Side-chain replacements in a nanobody modelled against a RelE/ParE family toxin

A phenylalanine on a short strand near the target's N terminus lies at the heart of the site considered here, beside helices that carry both hydrophobic and positively charged side chains. The target is a bacterial toxin of the RelE/ParE family, from a type II toxin-antitoxin system, and the binder is a 117-residue nanobody. All structures and outcomes below are computed predictions, and none comes from an experiment.

Target sequence: MHFTFSESASRDVKKLPKNIQKRLRTKLRHCQSAAEPLSFGKRLSKHQVATHRFRVGAYRLLVKQTGQELRILRVRHRKDVYKT

Starting nanobody sequence: QVQLVESGGGLVQPGGSLRLSCAASRSISSFSYMGWYRQAPGKERESVASHHRGLFTIYADSVKGRFTISRDNAKNTVYLQMNSLKPEDTAVYYCTTLLRSSSRHSWGQGTQVTVSS

Here is the predicted structure of the unmutated complex.
């Protein structure tokens, strides 16, 4: 399995502090190298688009799995997710 | 509509080096993602290196520090420099890409790398 970024998710990441971007990269590398990459996230059975949610510190990654691709749709601070 | 052609594979001794090339039919500056995958006999295809344009590069743990992805925009070519090769690196290597405006990956036909003493 491998991660990719939507254009929206890429913009989200570019706004993050560089140290958070480094933590994100490290997390994704660990997830991709694991025997069960999806075990690092939570399955979302009722979301209209995303299939999983991952965490990097205080940030949430909305992810859509299609086969071996894990497409990151958005990267949001956990308090911003609750404001909706 | 991106055609990808891998080359540079071959037979090499353990500890040796190879550089794989992936020639693209379009400007690689329009790619949002460039990656190298490999598949050994009887195993599933695995990500080796992935470059996320404007963000960062991710390497598999098994190749970190030994392999480097790079590009030459003038030649529309993506590279994988493979150093300190091990028998475990024996596989067919594929390049893949994602255009910035597309959700579909393009794949090459693969190039064989064999590391044998």
């Amino acid at each position: 399995m491998h991660f990719t970024f939507s254009e929206s998710a890429s913009r989200d990441v570019k706004k993050l502090p560089k140290n958070i971007q480094k933590r994100l990269r490290t997390k994704l590398r660990h997830c991709q190298s694991a025997a069960e990459p999806l075990s690092f996230g939570k399955r979302l059975s009722k979301h209209q688009v995303a299939t999983h949610r991952f965490r990097v510190g205080a940030y949430r990654l909305l992810v859509k799995q299609t086969g071996q691709e894990l497409r990151i749709l958005r990267v949001r601070h956990r308090k911003d997710v609750y404001k909706t | 509509q991106v055609q990808l052609v891998e080359s540079g594979g071959g037979l090499v001794q353990p500890g040796g080096s190879l550089r794989l090339s992936c020639a693209a039919s379009r400007s690689i500056s329009s790619f949002s993602y460039m990656g190298w995958y490999r598949q050994a006999p009887g195993k599933e295809r695995e990500s080796v290196a992935s470059h996320h344009r404007g963000l960062f590069t991710i390497y598999a743990d098994s190749v970190k520090g030994r392999f480097t992805i790079s590009r030459d925009n003038a030649k529309n070519t993506v590279y994988l420099q493979m150093n300190s090769l091990k028998p475990e690196d024996t596989a067919v290597y594929y390049c893949t890409t994602l255009l910035r405006s597309s959700s579909r990956h393009s794949w090459g036909q693969g190039t064989q790398v064999t590391v044998s003493s």

Residues are numbered sequentially along each chain, without an antibody numbering scheme. In the starting model, the binder's CDR2 loop gathers around target Phe5 and reaches the helices. Binder Tyr33 and Tyr37 meet target Thr4 and His2, respectively, and framework Asp61 forms a salt bridge with target Arg29. Each design is made from the current lead, initially the starting nanobody, and compared with it. Replaced residues always belong to the binder.

Design 1 changes Phe56 to Leu in CDR2, where the ring rests against target Phe5, Leu24, Arg25 and Leu28. Predicted binding is greatly reduced, and the model cannot place the binder reliably. Leucine is hydrophobic but smaller, which suggests that this patch needs the breadth of an aromatic ring.

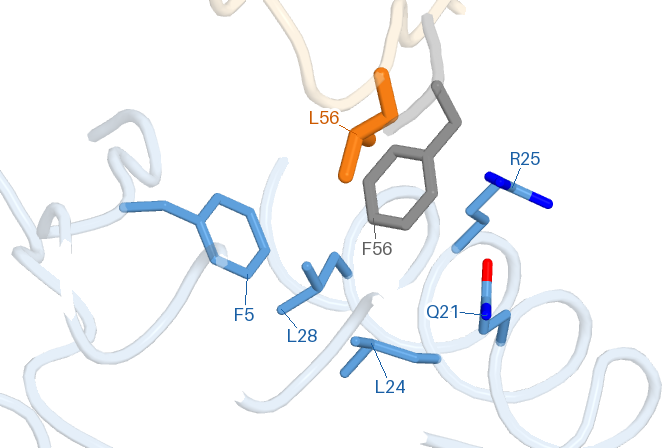
Phe56 to Leu near target Phe5, Leu24, Arg25 and Leu28, with the old side chain in gray, the new one in orange and target residues in blue. In every panel, a dashed line is a polar contact in that particular model; the text follows the consensus of the predictions, so the two can differ.

Design 2 combines two CDR2 replacements, His52 to Ile and Ile58 to Leu. The histidine lies against target Phe5, and the isoleucine against target Leu28 and Arg29. The pair is predicted to bind worse, with an uncertain binding position. Either the loss of a flat ring or the altered branching at 58 could spoil the fit.

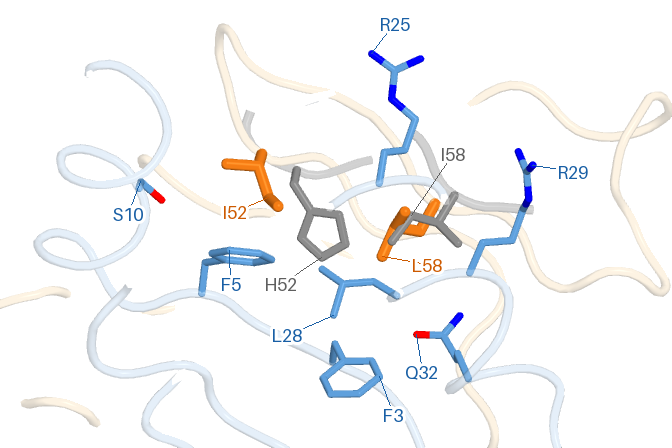
His52 to Ile and Ile58 to Leu, with target Phe5, Leu28 and Arg29 among the residues shown.

Design 3 replaces Ser101, a CDR3 residue that only grazes target Glu7, with Gln. Predicted binding is essentially unchanged. Glutamine makes the same marginal contact, so its extra length apparently finds no use. The starting nanobody remains the current lead.

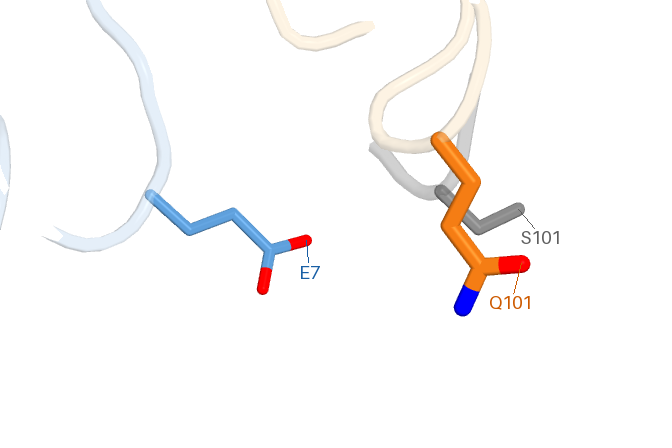
Ser101 to Gln beside target Glu7.

Design 4 takes Phe56 to Asn, again at the ring that meets target Phe5, Leu24, Arg25 and Leu28. This is predicted to diminish binding sharply, and no dependable arrangement emerges. A small polar amide is probably a poor partner for so hydrophobic a surface.

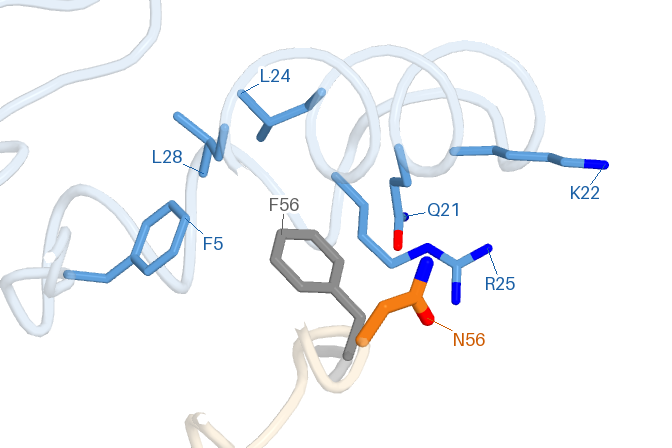
Phe56 to Asn, with the variant laid onto the earlier design's pose near target Phe5, Leu24, Arg25 and Leu28.

Design 5 pairs Ser50 to Asp with Leu55 to Phe in CDR2. Ser50 brushes target Gln32, while Leu55 nestles against target Phe5, Ser10, Val13 and Lys14. The design underperforms badly in silico, and its placement is unresolved. A ring may crowd the space that leucine fills, or the new charge may be hard to accommodate; the two effects cannot be separated.

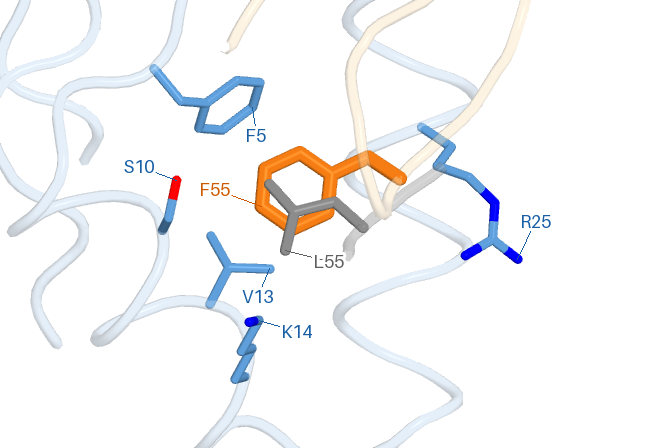
Leu55 to Phe among target Phe5, Ser10, Val13 and Lys14.

Design 6 changes Thr57 to Asp at a CDR2 position in faint contact with target Arg25. The modelled interface improves, and this design becomes the current lead. Aspartate stays just as loosely associated with Arg25. Its negative charge might suit the basic helix nearby, but no salt bridge appears, and the contacts do not explain the gain.

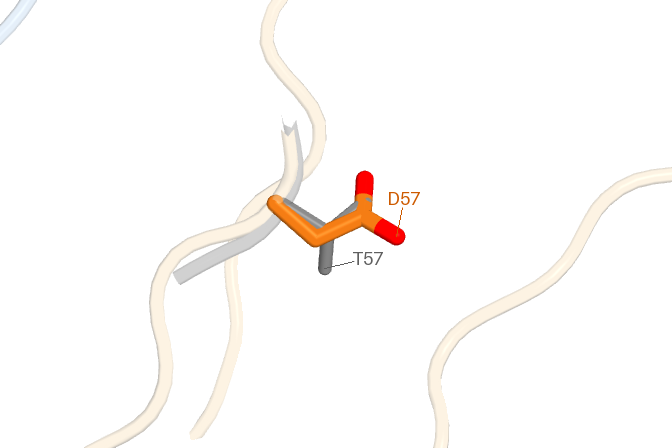
Thr57 to Asp, with no target residue close enough to be drawn.

Design 7 introduces Asp57 to Phe and Ile58 to Phe. The aspartate skims target Arg25, and the isoleucine sits against target Leu28 and Arg29. Predicted binding falls steeply, leaving no trustworthy model of the complex. Two added rings may be too bulky for this stretch against the helix, although either could be responsible.

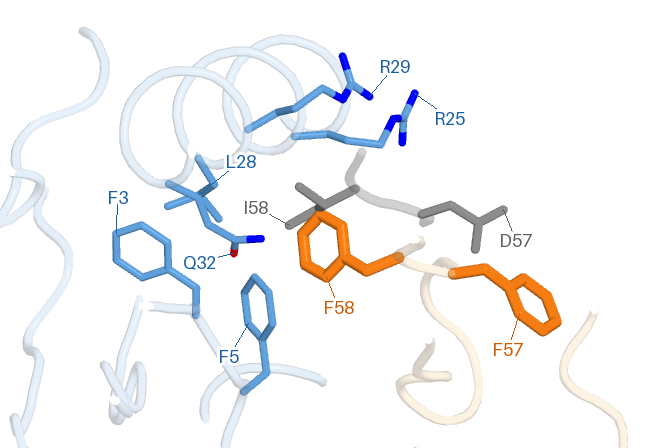
Asp57 to Phe and Ile58 to Phe, shown with target residues including Arg25, Leu28 and Arg29.

Design 8 makes the CDR2 replacements Asp57 to Gly and Tyr59 to Ser, where the old residues lightly touch target Arg25 and Arg29, respectively. It is predicted to bind much worse. Gly57 gains a backbone hydrogen bond to Arg25, and Ser59 keeps a faint contact with Arg29, so the contacts offer no explanation. Shrinking both side chains may leave CDR2 less well supported.

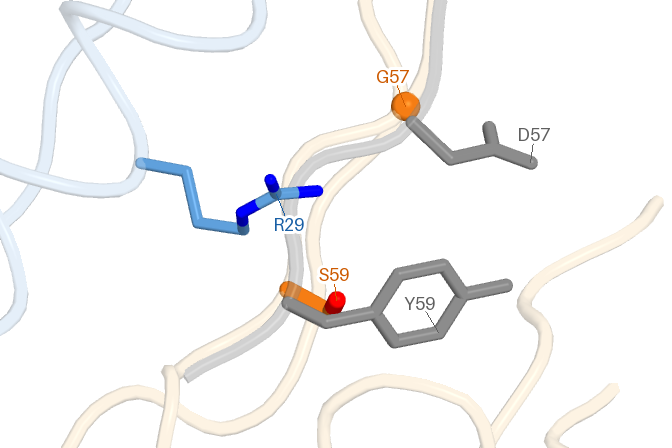
Asp57 to Gly and Tyr59 to Ser near target Arg29.

Design 9 joins Phe56 to Arg with Asp57 to Ala, altering the ring against target Phe5, Leu24, Arg25 and Leu28 and its neighbor at the fringe of Arg25. The modelled interface deteriorates severely, and the binder's position becomes uncertain. Arginine would bring positive charge to a hydrophobic patch bordered by Arg25. That is a plausible cause, though the alanine may contribute.

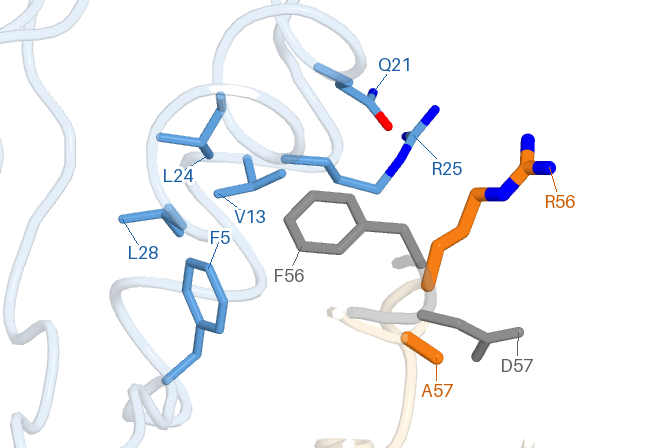
Phe56 to Arg and Asp57 to Ala near target Phe5, Leu24, Arg25 and Leu28.

Design 10 changes His52, which leans on target Phe5, to Phe. Predicted binding is greatly reduced. Yet the new ring touches target Phe3 and Thr4 as well as Phe5, and binder Leu98 gains contact with target Arg71. Broader contact therefore does not account for the result; histidine's compact, polar ring may simply fit better beside this strand.

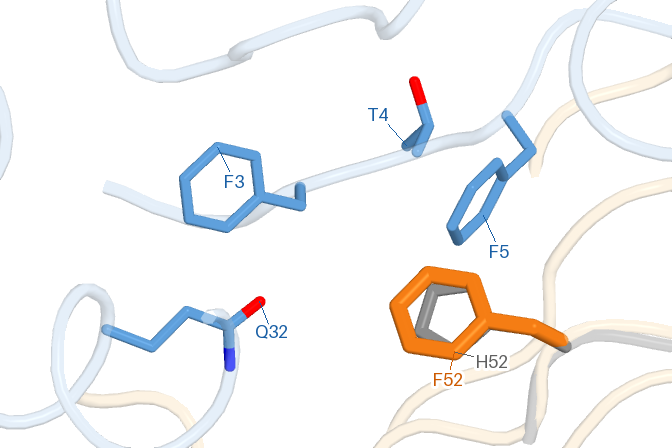
His52 to Phe beside target Phe3, Thr4 and Phe5.

Design 11 combines Tyr33 to Gly in CDR1 with Ile58 to Val. In the current lead, the tyrosine covers target His2 and Thr4, and the isoleucine meets target Leu28 and Arg29. The combination is predicted to diminish binding greatly. The binder shifts, leaving Gly33 without a steady partner and Val58 against target Phe5. Binder Tyr37 trades target His2 for Glu69, binder Ser47 makes a backbone hydrogen bond to His2, and binder Leu55 loses target Lys14. Trimming both side chains probably removes supports that hold the original orientation.

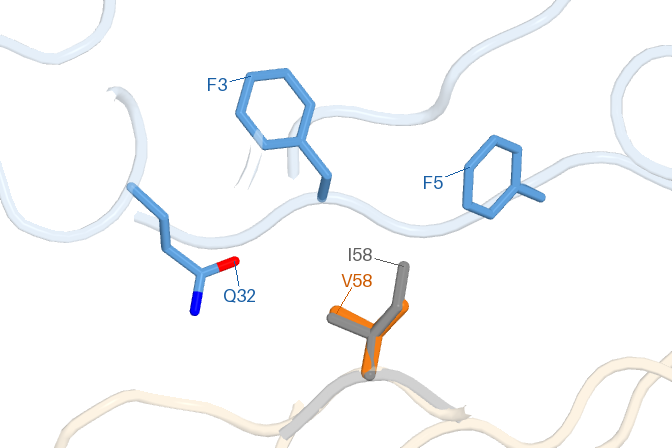
Ile58 to Val near target Phe3, Phe5 and Gln32, with the old binder laid onto the new pose.

Design 12 carries Ser101 to Gly and Ser103 to Thr in CDR3, where neither serine has a steady target contact in the current lead. It outperforms that lead in silico, and both replacements are carried forward. Gly101 grazes target Glu7, Thr103 brushes target Glu69 and Arg71, and the intervening binder Ser102 gains a backbone hydrogen bond to Arg71. The pair may let the loop settle closer to the target's strands, but neither can be credited alone.

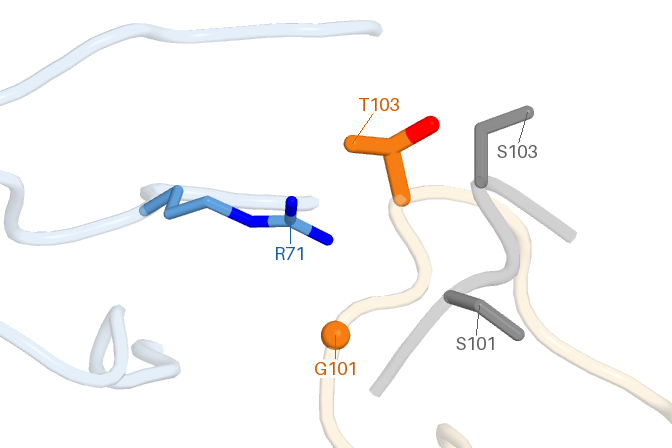
Ser101 to Gly and Ser103 to Thr near target Arg71.

Design 13 changes Arg53 to Asn in CDR2 and Ser102 to Arg in CDR3. Arg53 has no persistent target partner, whereas Ser102 makes the backbone hydrogen bond to target Arg71. Predicted binding is reduced. Neither new residue holds a steady contact, and the hydrogen bond is gone. Repulsion between Arg102 and target Arg71 is a possible reason, although Asn53 is not tested separately.

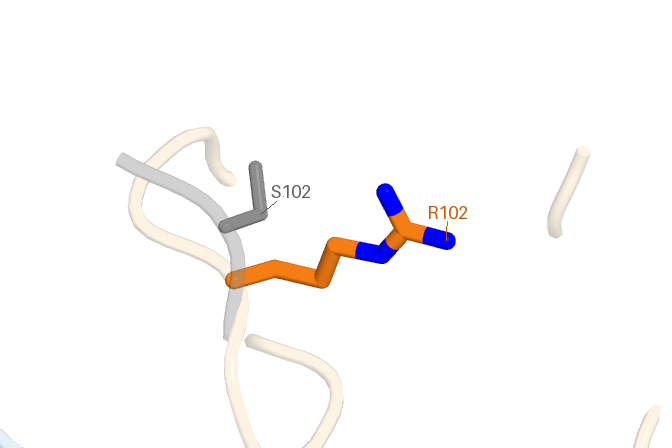
Ser102 to Arg, with no target residue near enough to be shown.

Design 14 replaces Arg53, still without a regular target contact, with Pro. This is predicted to boost binding, and the design becomes the current lead. Proline makes no steady contact either, so any benefit appears indirect. It may stiffen the loop that presents binder Leu55 and Phe56, or help by removing positive charge near a basic target.

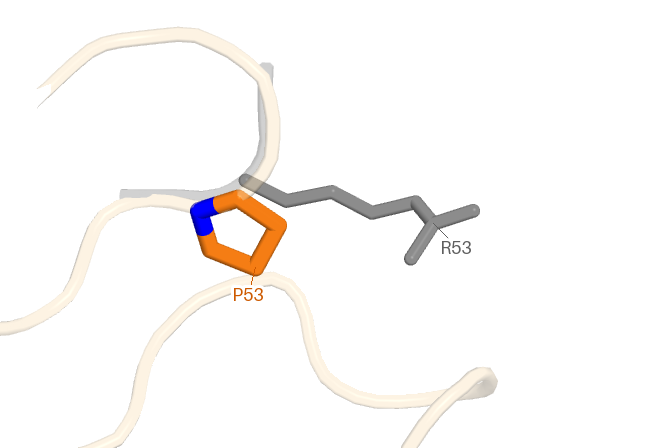
Arg53 to Pro, with no target residue within drawing range.

Design 15 takes Ser102 to Leu, at the residue joined to target Arg71 by a backbone hydrogen bond. Predicted binding is about the same, and the current lead keeps its serine. The bond survives with leucine, consistent with an interaction that does not need the serine hydroxyl.

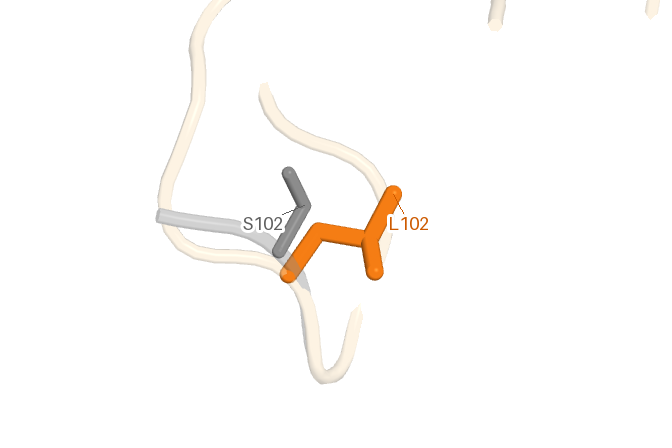
Ser102 to Leu, shown without target residues because none is close enough.

Design 16 pairs Ser50 to Tyr with Ile58 to Leu. Ser50 lightly touches target His2 and Gln32, and Ile58 rests on target Leu28 and Arg29. The design is predicted to bind far worse, and the model finds no convincing placement. Tyrosine may be too large for the space at 50. However, Leu58 also appeared in design 2 and may share responsibility.

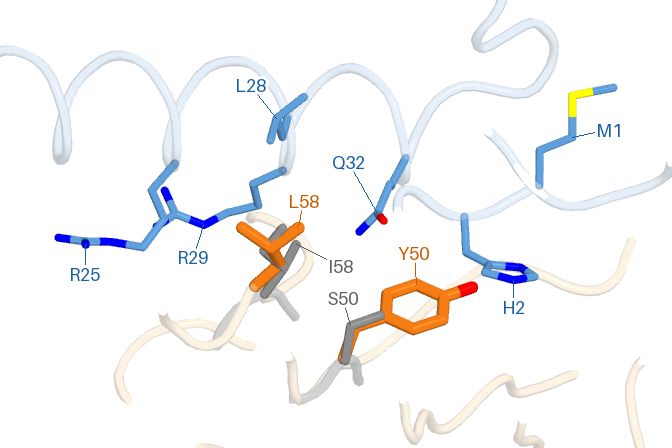
Ser50 to Tyr and Ile58 to Leu, with target His2, Leu28, Arg29 and Gln32 among the residues drawn.

Design 17 combines Phe56 to Ser with Thr103 to Ser. The ring contacts target Phe5, Leu24, Arg25 and Leu28, while the threonine skims target Glu69 and Arg71. The modelled interface deteriorates greatly. The binder adopts a different pose, with Ser56 making a backbone hydrogen bond to target His30 and Ser103 lacking a steady contact. Given the single replacements at 56, loss of the ring is the likelier cause.

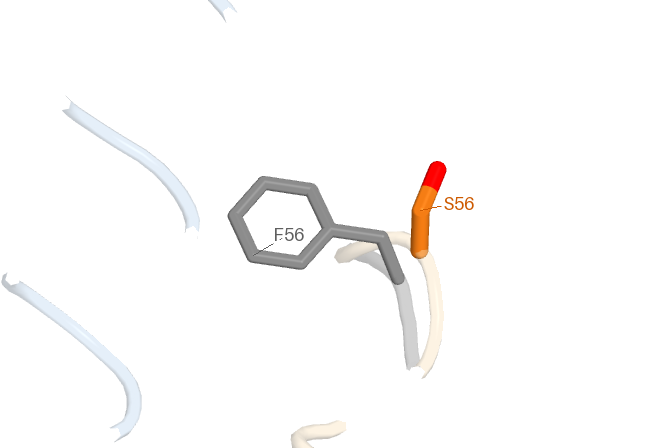
Phe56 to Ser, with the old binder laid onto the new pose and no target residue close enough to be drawn.

Design 18 makes Asp57 to Thr and Tyr59 to Ile, at residues that only graze target Arg25 and Arg29, respectively. Predicted binding is improved, and this becomes the current lead. The restored Thr57 forms a backbone hydrogen bond to Arg25, while Ile59 remains at the fringe of Arg29. Gly57 made such a bond in design 8, so the bond alone is an insufficient explanation. These two beta-branched residues may together steady an extended backbone, and a negative charge at 57 is evidently dispensable.

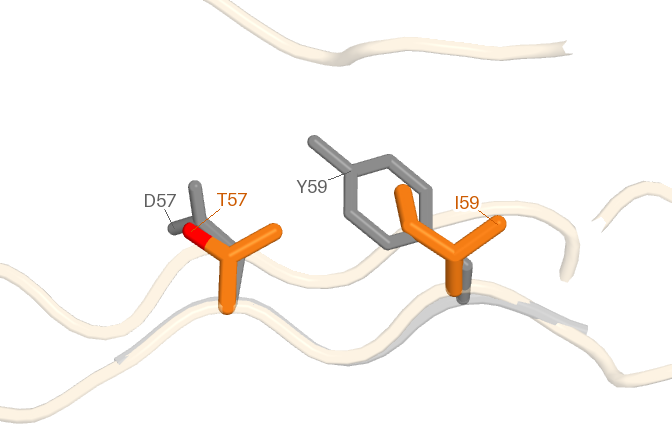
Asp57 to Thr and Tyr59 to Ile, with no target residue near enough to appear.

Design 19 changes His52 to Tyr and Ser102 to Thr. The histidine contacts target Phe5, and the serine has its backbone hydrogen bond to target Arg71. The design underperforms by a wide margin in silico. Tyr52 keeps Phe5 and hydrogen bonds to the backbone of target Phe3, Thr102 retains its bond, and binder Thr103 and His105 gain contact with target Arg71 and Thr4, respectively. However, binder Tyr33 loses target His2 and Thr4, and binder Tyr37 loses its bond to the His2 backbone. A larger ring at 52 may disturb the fit along this strand, in keeping with design 10, though Thr102 cannot be excluded.

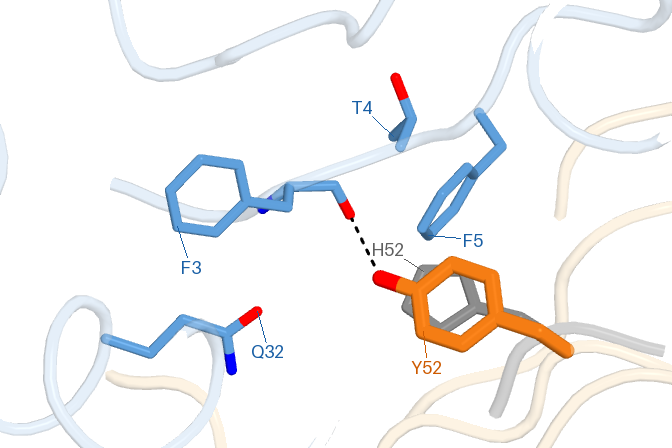
His52 to Tyr beside target Phe3, Thr4 and Phe5.

The best design overall is design 18, which has a confidently modelled interface and is predicted to bind far better than the starting nanobody. It differs from the start by Arg53 to Pro, Tyr59 to Ile, Ser101 to Gly and Ser103 to Thr, with position 57 back at threonine.

Final nanobody sequence: QVQLVESGGGLVQPGGSLRLSCAASRSISSFSYMGWYRQAPGKERESVASHHPGLFTIIADSVKGRFTISRDNAKNTVYLQMNSLKPEDTAVYYCTTLLRGSTRHSWGQGTQVTVSS

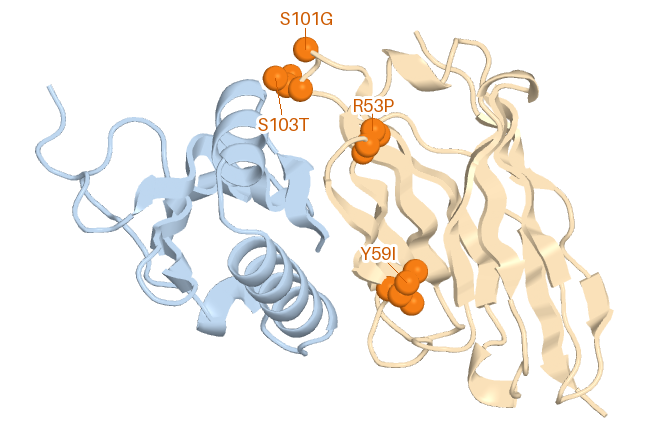
The whole final complex, with the target in pale blue, the binder in pale orange and the side chains that differ from the start as orange spheres.

For this target, the predictions favor a closely fitted CDR2 around target Phe5. The clearest preferences are binder Phe56, an aromatic ring against target Phe5, Leu24, Arg25 and Leu28, and the compact His52 beside Phe5. They also favor keeping the aliphatic Leu55 against target Val13 and Lys14, Ile58 against target Leu28 and Arg29, a small Ser50, and Tyr33 over target His2 and Thr4, although these were varied only in pairs. Polar contacts surround this core in the final model: binder Tyr37 and His105 hydrogen bond to target His2, binder Asp61 and Arg100 form salt bridges with target Arg29 and Glu7, respectively, and binder Thr57 and Ser102 make backbone hydrogen bonds to target Arg25 and Arg71.

The predicted gains come from the margins, with proline at binder position 53, threonine and isoleucine at 57 and 59, and glycine and threonine at 101 and 103. The predictions argue against smaller or charged residues at 56, larger rings at 52, shrinking 57 and 59 together and, more tentatively, added bulk at 50, 55 or 58 and positive charge facing target Arg71.